User: Which surface of Arabidopsis thaliana chloroplastic FAD synthetase 1 (RIBF1) does this 81-residue minibinder cover?

Target: AEGLSPVAGGIVALGKFDALHIGHRELAIQAARIGTPYLLSFVGLAEVLGWKPRAPIVAKCDRKRVLSSWASYCGNIAPVEFEIEFASVRHLNPQQFVEKLSRELRVCGVVAGENYRFGYRASGDASELVRLCKDFGISAYIINSVMDKNQVSVNTEEEDSKSKERGQVSSTRVRHALAAGDVRYVTELLGRPHRVISRTRTQDLTSKRGRISLQTSSLLNLPPGNGVYKACSLIVGDKHPISCKVIVDTSNLYIETEEERFHNSDESQEFQLLGIEFG

Starting binder: SPELRDLVQEYMELAEELRKLAKETGDELLKQAAEKISEAIDLLLRAYEIDGGDWELLDLVFEAMQLLDEAKRLIEQAVKT

Predicted complex (target, then binder):
């Protein structure tokens, strides 16, 4: 009991929270109905694999804003994200992981999706999570997958395996929709407009005839595919959002606005975080 | 460190080259190697596309690496004959 963990007594949502989409939000909502909601995230998988990490769907610096926006769904308590290095847990079998949740982290309960897998060789499933949690005195709640609202017809002209996966909101579906430039659909999947964050030199915020030019390498998260996006918002610091058009190409992102005021209100800092909302 | 998508593309090209060479030579070992690489590609694509947790992804990748190692041994054996 001494040296309580940051999630002690809480209800932790288990999953892969890369997108913070509406399915992830549902896990947080259910956790909040039971107790203090947390998201338990693993970090460092790319290092374990020896790969270059994928661009994140949500910029790390933007995750707290997104989670704070869920407070209204979660009884006015925004869920808190707790991170564990994957290298420290990758070899634990399912029982050892649940023991860690119970005895080290001191959680009161967990929520997980029906397709959740965990533990070494992914040998644990949702049924085993429930059984093990019972053995260790932790409540466990399995939550049905959130379905895509655009599935209105049940015509069976396609392959069975593809039809079983078409209705679920997923991070993969978010990535595909982004790549296709379908920012309206991305908004539906995320439950919010997609926001791309750039770490931008303050001098680059001075527009040249109403155009700001950014390199794609300055972006902290995944932009939509190449294209022209006419209904966007530019967020500079705490200022009111500015309507803009955004042109995305492979190497650059161009922001066009009819307003000139944002470059005249530059701060004295060398770098600023610039938000670009698509839709 | 390579990106997964680029790595998959390289393996797809290798499997295609091995299939072509296996047809031209009748070499069964090269055919088997191409099949192992194709199976590994399927696992890597699943790892890239699933919304499963980190353990699931790691398991799929290690299985794919085992298949690629088997393909390497088959290719090496084919060169010796």
């Amino acid at each position: 009991a001494e040296g309580l963990s940051p999630v002690a007594g809480g209800i932790v949502a288990l999953g892969k929270f890369d997108a913070l989409h509406i399915g992830h939000r549902e896990l947080a909502i259910q956790a909040a109905r039971i107790g203090t909601p947390y998201l338990l995230s693993f970090v460092g998988l790319a290092e374990v694999l020896g790969w270059k990490p994928r661009a994140p769907i949500v910029a790390k610096c933007d995750r707290k804003r997104v989670l704070s926006s869920w407070a209204s769904y979660c009884g006015n308590i925004a869920p808190v994200e707790f991170e564990i290095e994957f290298a420290s847990v990758r070899h634990l079998n399912p029982q050892q992981f649940v023991e860690k949740l119970s005895r080290e982290l001191r959680v009161c309960g967990v929520v997980a999706g029906e397709n959740y897998r965990f533990g070494y060789r992914a040998s644990g499933d949702a049924s085993e999570l429930v059984r093990l949690c019972k053995d260790f005195g932790i409540s466990a709640y399995i939550i049905n997958s959130v379905m895509d609202k655009n599935q209105v017809s049940v015509n069976t002209e396609e392959e069975d395996s593809k039809s079983k996966e078409r209705g679920q909101v997923s991070s993969t579906r978010v990535r595909h929709a982004l790549a296709a430039g379908d920012v309206r659909y991305v908004t539906e999947l995320l439950g919010r407009p997609h926001r791309v964050i750039s770490r931008t030199r303050t001098q680059d915020l001075t527009s040249k005839r109403g155009r700001i030019s950014l390199q794609t390498s300055s972006l902290l998260n995944l932009p939509p595919g190449n294209g022209v996006y006419k209904a966007c918002s530019l967020i500079v610091g705490d200022k009111h959002p500015i309507s803009c058009k955004v042109i995305v190409d492979t190497s650059n992102l161009y922001i066009e606005t009819e307003e000139e005021r944002f470059h005249n209100s530059d701060e004295s800092q060398e770098f600023q975080l610039l938000g670009i909302e698509f839709g | 460190s390579p990106e997964l998508r680029d790595l998959v593309q390289e393996y797809m090209e290798l499997a295609e080259e091995l299939r072509k060479l296996a047809k031209e030579t009748g070499d069964e070992l090269l055919k088997q190697a191409a099949e192992k690489i194709s199976e590994a590609i399927d696992l890597l694509l699943r790892a890239y596309e699933i919304d499963g947790g980190d353990w699931e992804l790691l398991d799929l990748v290690f299985e794919a690496m085992q298949l690629l190692d088997e393909a390497k041994r088959l290719i090496e054996q084919a060169v010796k004959t």

Model: It covers a hydrophobic patch including target F42, L45, W51 and F86, bordered by K16, R121 and the polar stretch S170 to T172. All structures and binding effects discussed here are computed, not measured.

User: The first trial mutates the binder with R5Y and L45T. Neither original residue has a steady target contact. What happens?

Model: Predicted affinity decreases. The replacements also lack steady contacts, and binder S1 stops resting against target W51 and K52, possibly an indirect effect.

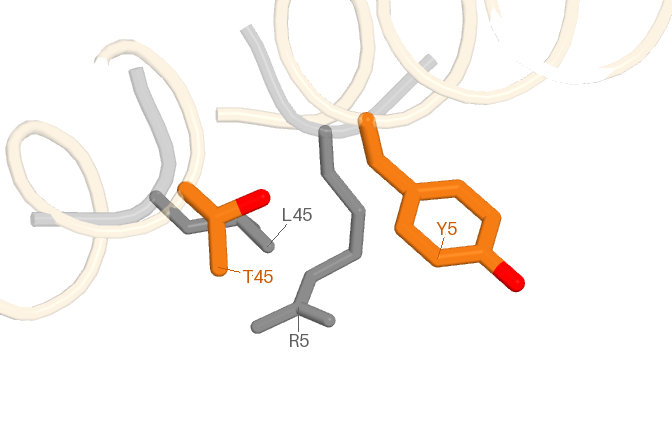
R5Y and L45T, with old side chains gray and new ones orange; target residues, blue in close-ups, are too distant to appear. Dashes in these pictures mark polar contacts in a single prediction; the discussion ignores those that don't recur across predictions.

User: What about L45T with L4F, where the leucine touches target W51?

Model: Predicted binding is slightly weaker. F4 still meets W51, while binder S1 loses that contact and binder F62 gains target R121. No clear cause emerges.

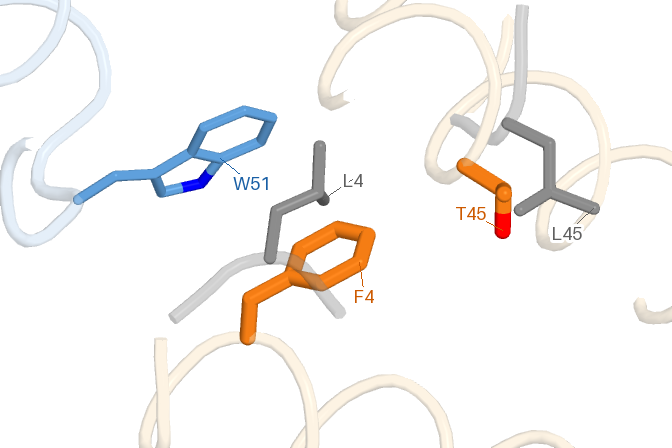
L4F and L45T, with target W51.

User: And R5W with L45T, both at positions without steady contacts?

Model: The modelled interaction gets slightly weaker. Neither new residue engages the target, and binder L44 loses target W51, which may explain the dip.

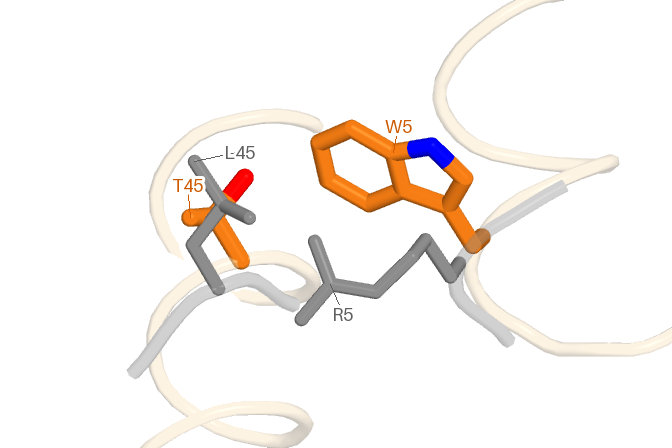
R5W and L45T, with no target residue near enough to show.

User: Suppose L45T comes with F62M, whose ring only grazes target R90?

Model: Predicted affinity increases slightly, and both mutations enter the parent sequence, the best design so far. Neither T45 nor M62 holds a steady contact, so the gain is unexplained.

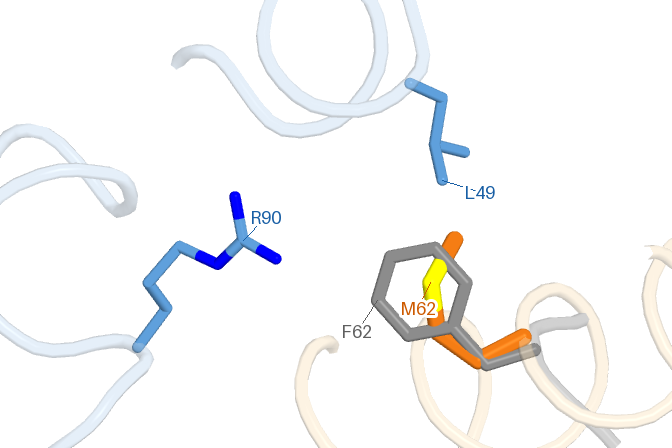
F62M, with target L49 and R90.

User: Next come R5L and the reversal M62F, replacing residues with no lasting target contact. How do they fare?

Model: They are predicted to weaken binding. F62 reaches target R121 and binder L57 meets target L49, but binder E49 loses a hydrogen bond to target H176, perhaps outweighing those gains.

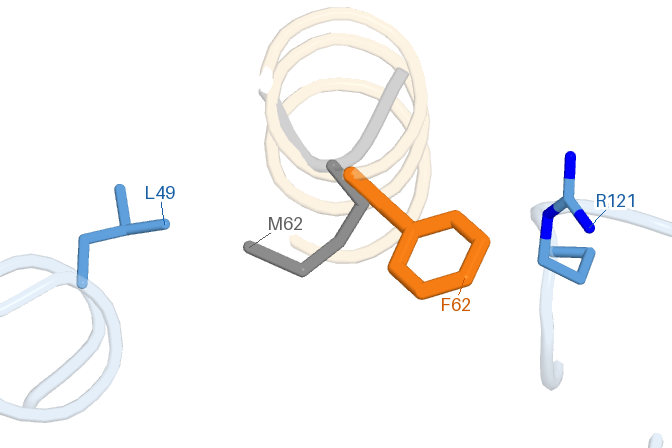
M62F, with target L49 and R121.

User: Binder D59 forms a salt bridge with target R121. What do D59E and M62F do?

Model: Predicted binding is weaker. E59 keeps the bridge and F62 touches R121, while binder E56 loses target A122. Either the longer acid or the ring could be responsible.

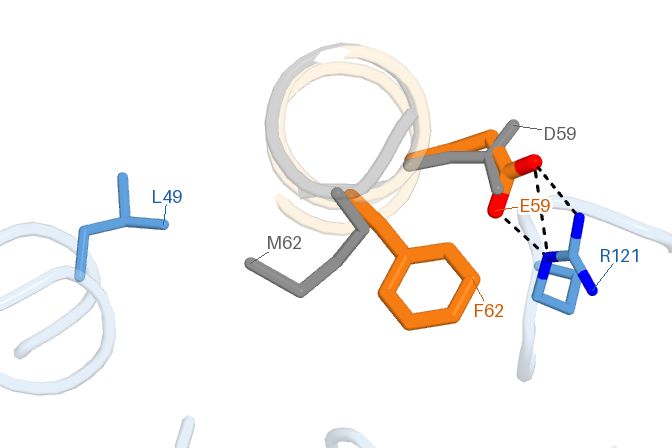
D59E and M62F, with target L49 and R121.

User: Binder D51 lies against target S170 and hydrogen-bonds to the S171 backbone. What about D51E with M62F?

Model: Predicted affinity decreases slightly. E51 keeps those contacts but approaches target D18, suggesting repulsion between acids. M62F may contribute too.

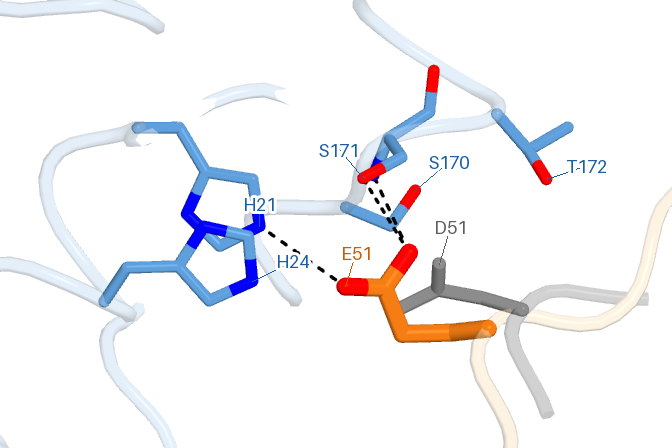
D51E, with target H21, H24 and S170 to T172.

User: What about G53T and Q66E? Binder G53 just brushes target K16, and Q66 has no steady partner.

Model: This design is expected to be a stronger binder and becomes the parent sequence. T53 nestles against target Y116 and hydrogen-bonds to the R117 backbone. E66 forms a salt bridge with target R121, and binder M62 now meets target Y120 and R121. Together the mutations probably secure this target loop, though neither is tested alone.

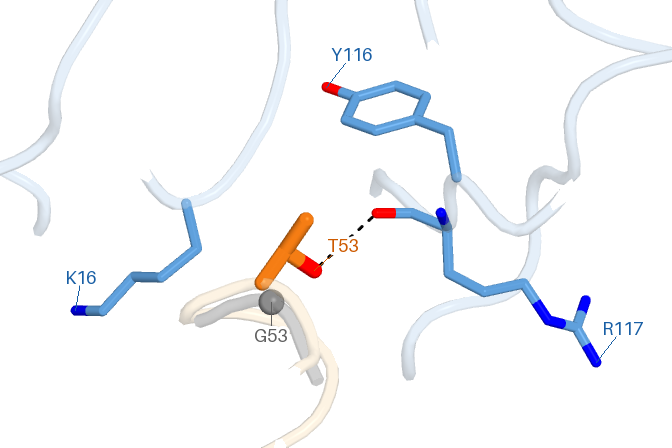
G53T, with target K16, Y116 and R117.

User: What if T53G, M62F and E66Q replace the residues touching that loop?

Model: The modelled interaction gets weaker. F62 still touches target R121, but these positions give up Y116, R117, Y120 and the salt bridge, which likely accounts for the decline.

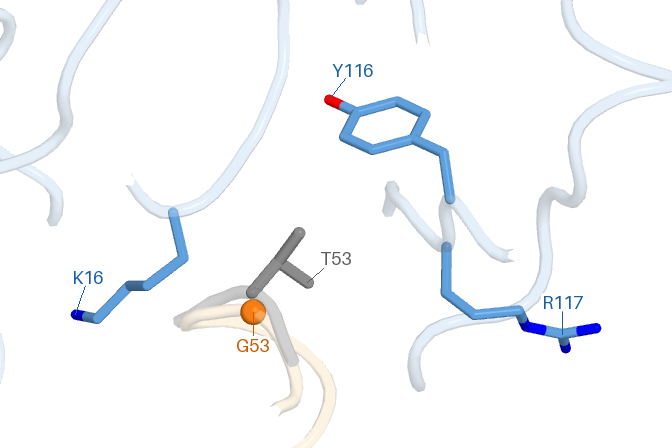
T53G, with target K16, Y116 and R117.

User: And T53S, M62F and E66Q at those same positions?

Model: Predicted binding is again weaker. S53 preserves the hydrogen bond to target R117 but loses Y116. Threonine's methyl group may matter, although the target Y120 contact and binder E66's bridge also disappear.

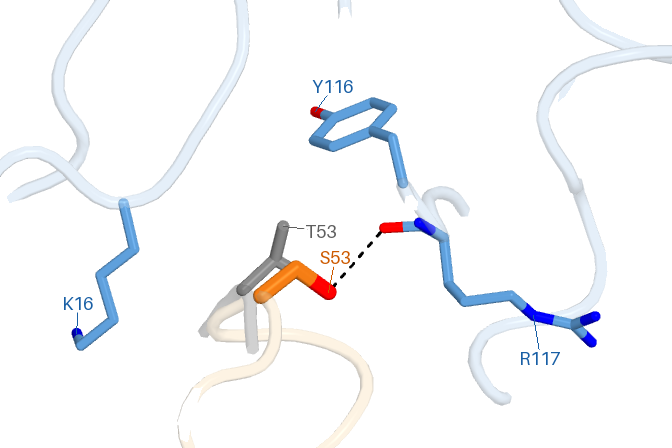
T53S, with target K16, Y116 and R117.

User: Binder G52 makes only glancing contact with target K16. What does G52N do?

Model: It is predicted to weaken binding. N52 stays just as peripheral, and hydrogen bonds even appear elsewhere, so contacts do not explain this. The loop may need glycine's backbone freedom.

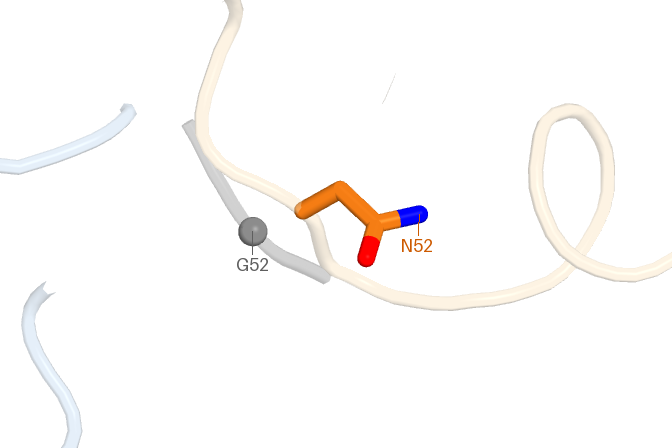
G52N, with no target residue close enough to draw.

User: How about L7W and D54L? Binder L7 touches target W51, while D54 pairs with target K16 and sits against F42, L45 and F86.

Model: Predicted affinity decreases. Both replacements keep their hydrophobic neighbours, but the K16 salt bridge goes, and binder L57 loses target L49. Losing the charge is a plausible cause, as is tryptophan's bulk.

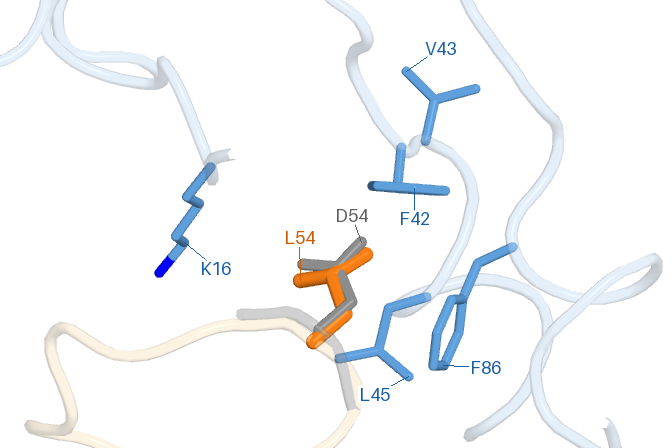
D54L, with target K16, F42, V43, L45 and F86.

User: What follows from S1K, M12K and L57I? Binder S1 touches target W51 and K52, M12 has no steady contact, and L57 meets target L45 and L49.

Model: The modelled interaction gets stronger, and all three join the parent sequence. K1 lies against target G50 and W51, I57 against target K16 and L45, and K12 stays off the interface. Isoleucine's branching may fit better here, but no mutation can be credited individually.

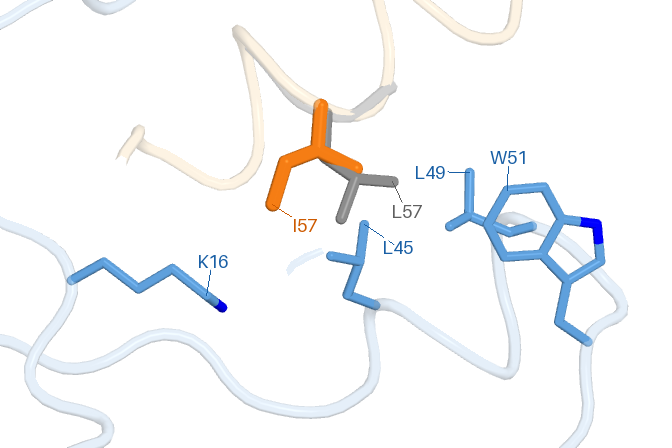
L57I, with target K16, L45, L49 and W51.

User: Binder D51 hydrogen-bonds to target S171, and T53 engages target Y116 and R117. What do D51Q and T53D do?

Model: This variant is expected to be a weaker binder. Q51 now hydrogen-bonds to target R175 and the A55 backbone, and D53 to the backbone of target G44 and L45. Binder E3 loses its salt bridge to target K52. The binder appears to shift, trading its anchors for less favorable ones.

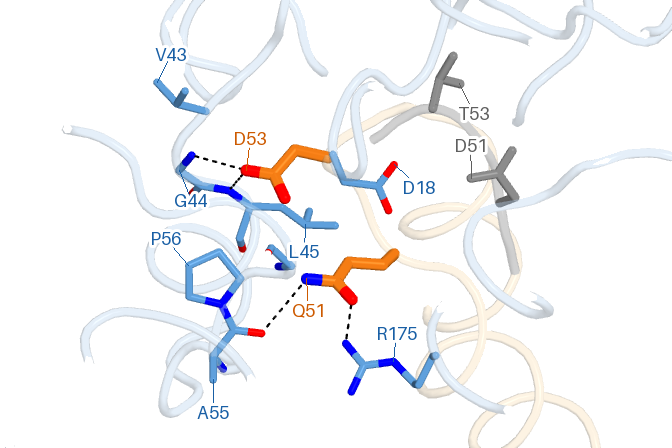
D51Q and T53D, with the old binder overlaid on the new pose, near target D18, G44, L45, A55 and R175.

User: And K1R with E63Q? Binder K1 contacts target G50 and W51, while E63 hardly reaches target R121.

Model: Predicted affinity is essentially unchanged, so the parent sequence stays. R1 and Q63 reproduce the old contacts, probably because both substitutions are conservative.

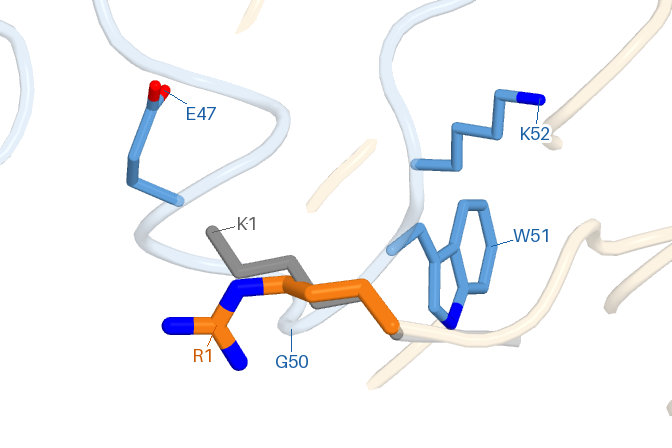
K1R, with target E47, G50, W51 and K52.

User: Which design is best overall?

Model: The one carrying S1K, M12K, L45T, G53T, L57I, F62M and Q66E. Its predicted binding is far stronger than the starting binder's, and its interface is modelled with confidence.

Final binder: KPELRDLVQEYKELAEELRKLAKETGDELLKQAAEKISEAIDLLTRAYEIDGTDWEILDLVMEAMELLDEAKRLIEQAVKT

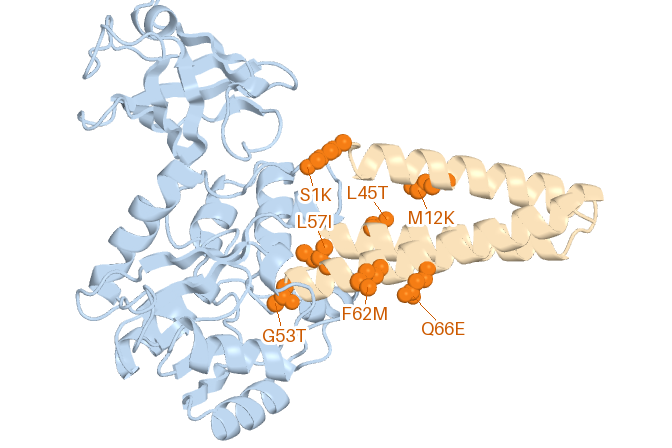
The final complex, with the target pale blue, the binder pale orange and mutated side chains as orange spheres.

User: What does this target want from a binder?

Model: The predictions favor a hydrophobic centre. Binder W55, never varied here, sits among target F42, F86, F97 and F118. Binder I57, L58 and V61 cover target L45, V48 and L49, while binder K1, L4 and L44 meet target W51.

Around that centre, they favor binder acids facing target bases: E3 at K52, D54 at K16, and D59 and E66 at R121, with flexible binder M62 alongside. In the binder loop, they favor short, acidic D51 at target S171, glycine at 52, and threonine at 53 for both packing and hydrogen bonding.

They disfavor G52N and, on evidence from combined mutations only, longer side chains at binder 51 or 59, glycine, serine or aspartate at 53, leucine at 54, hydrophobic residues at 5, and aromatic rings at 4, 7 or 62.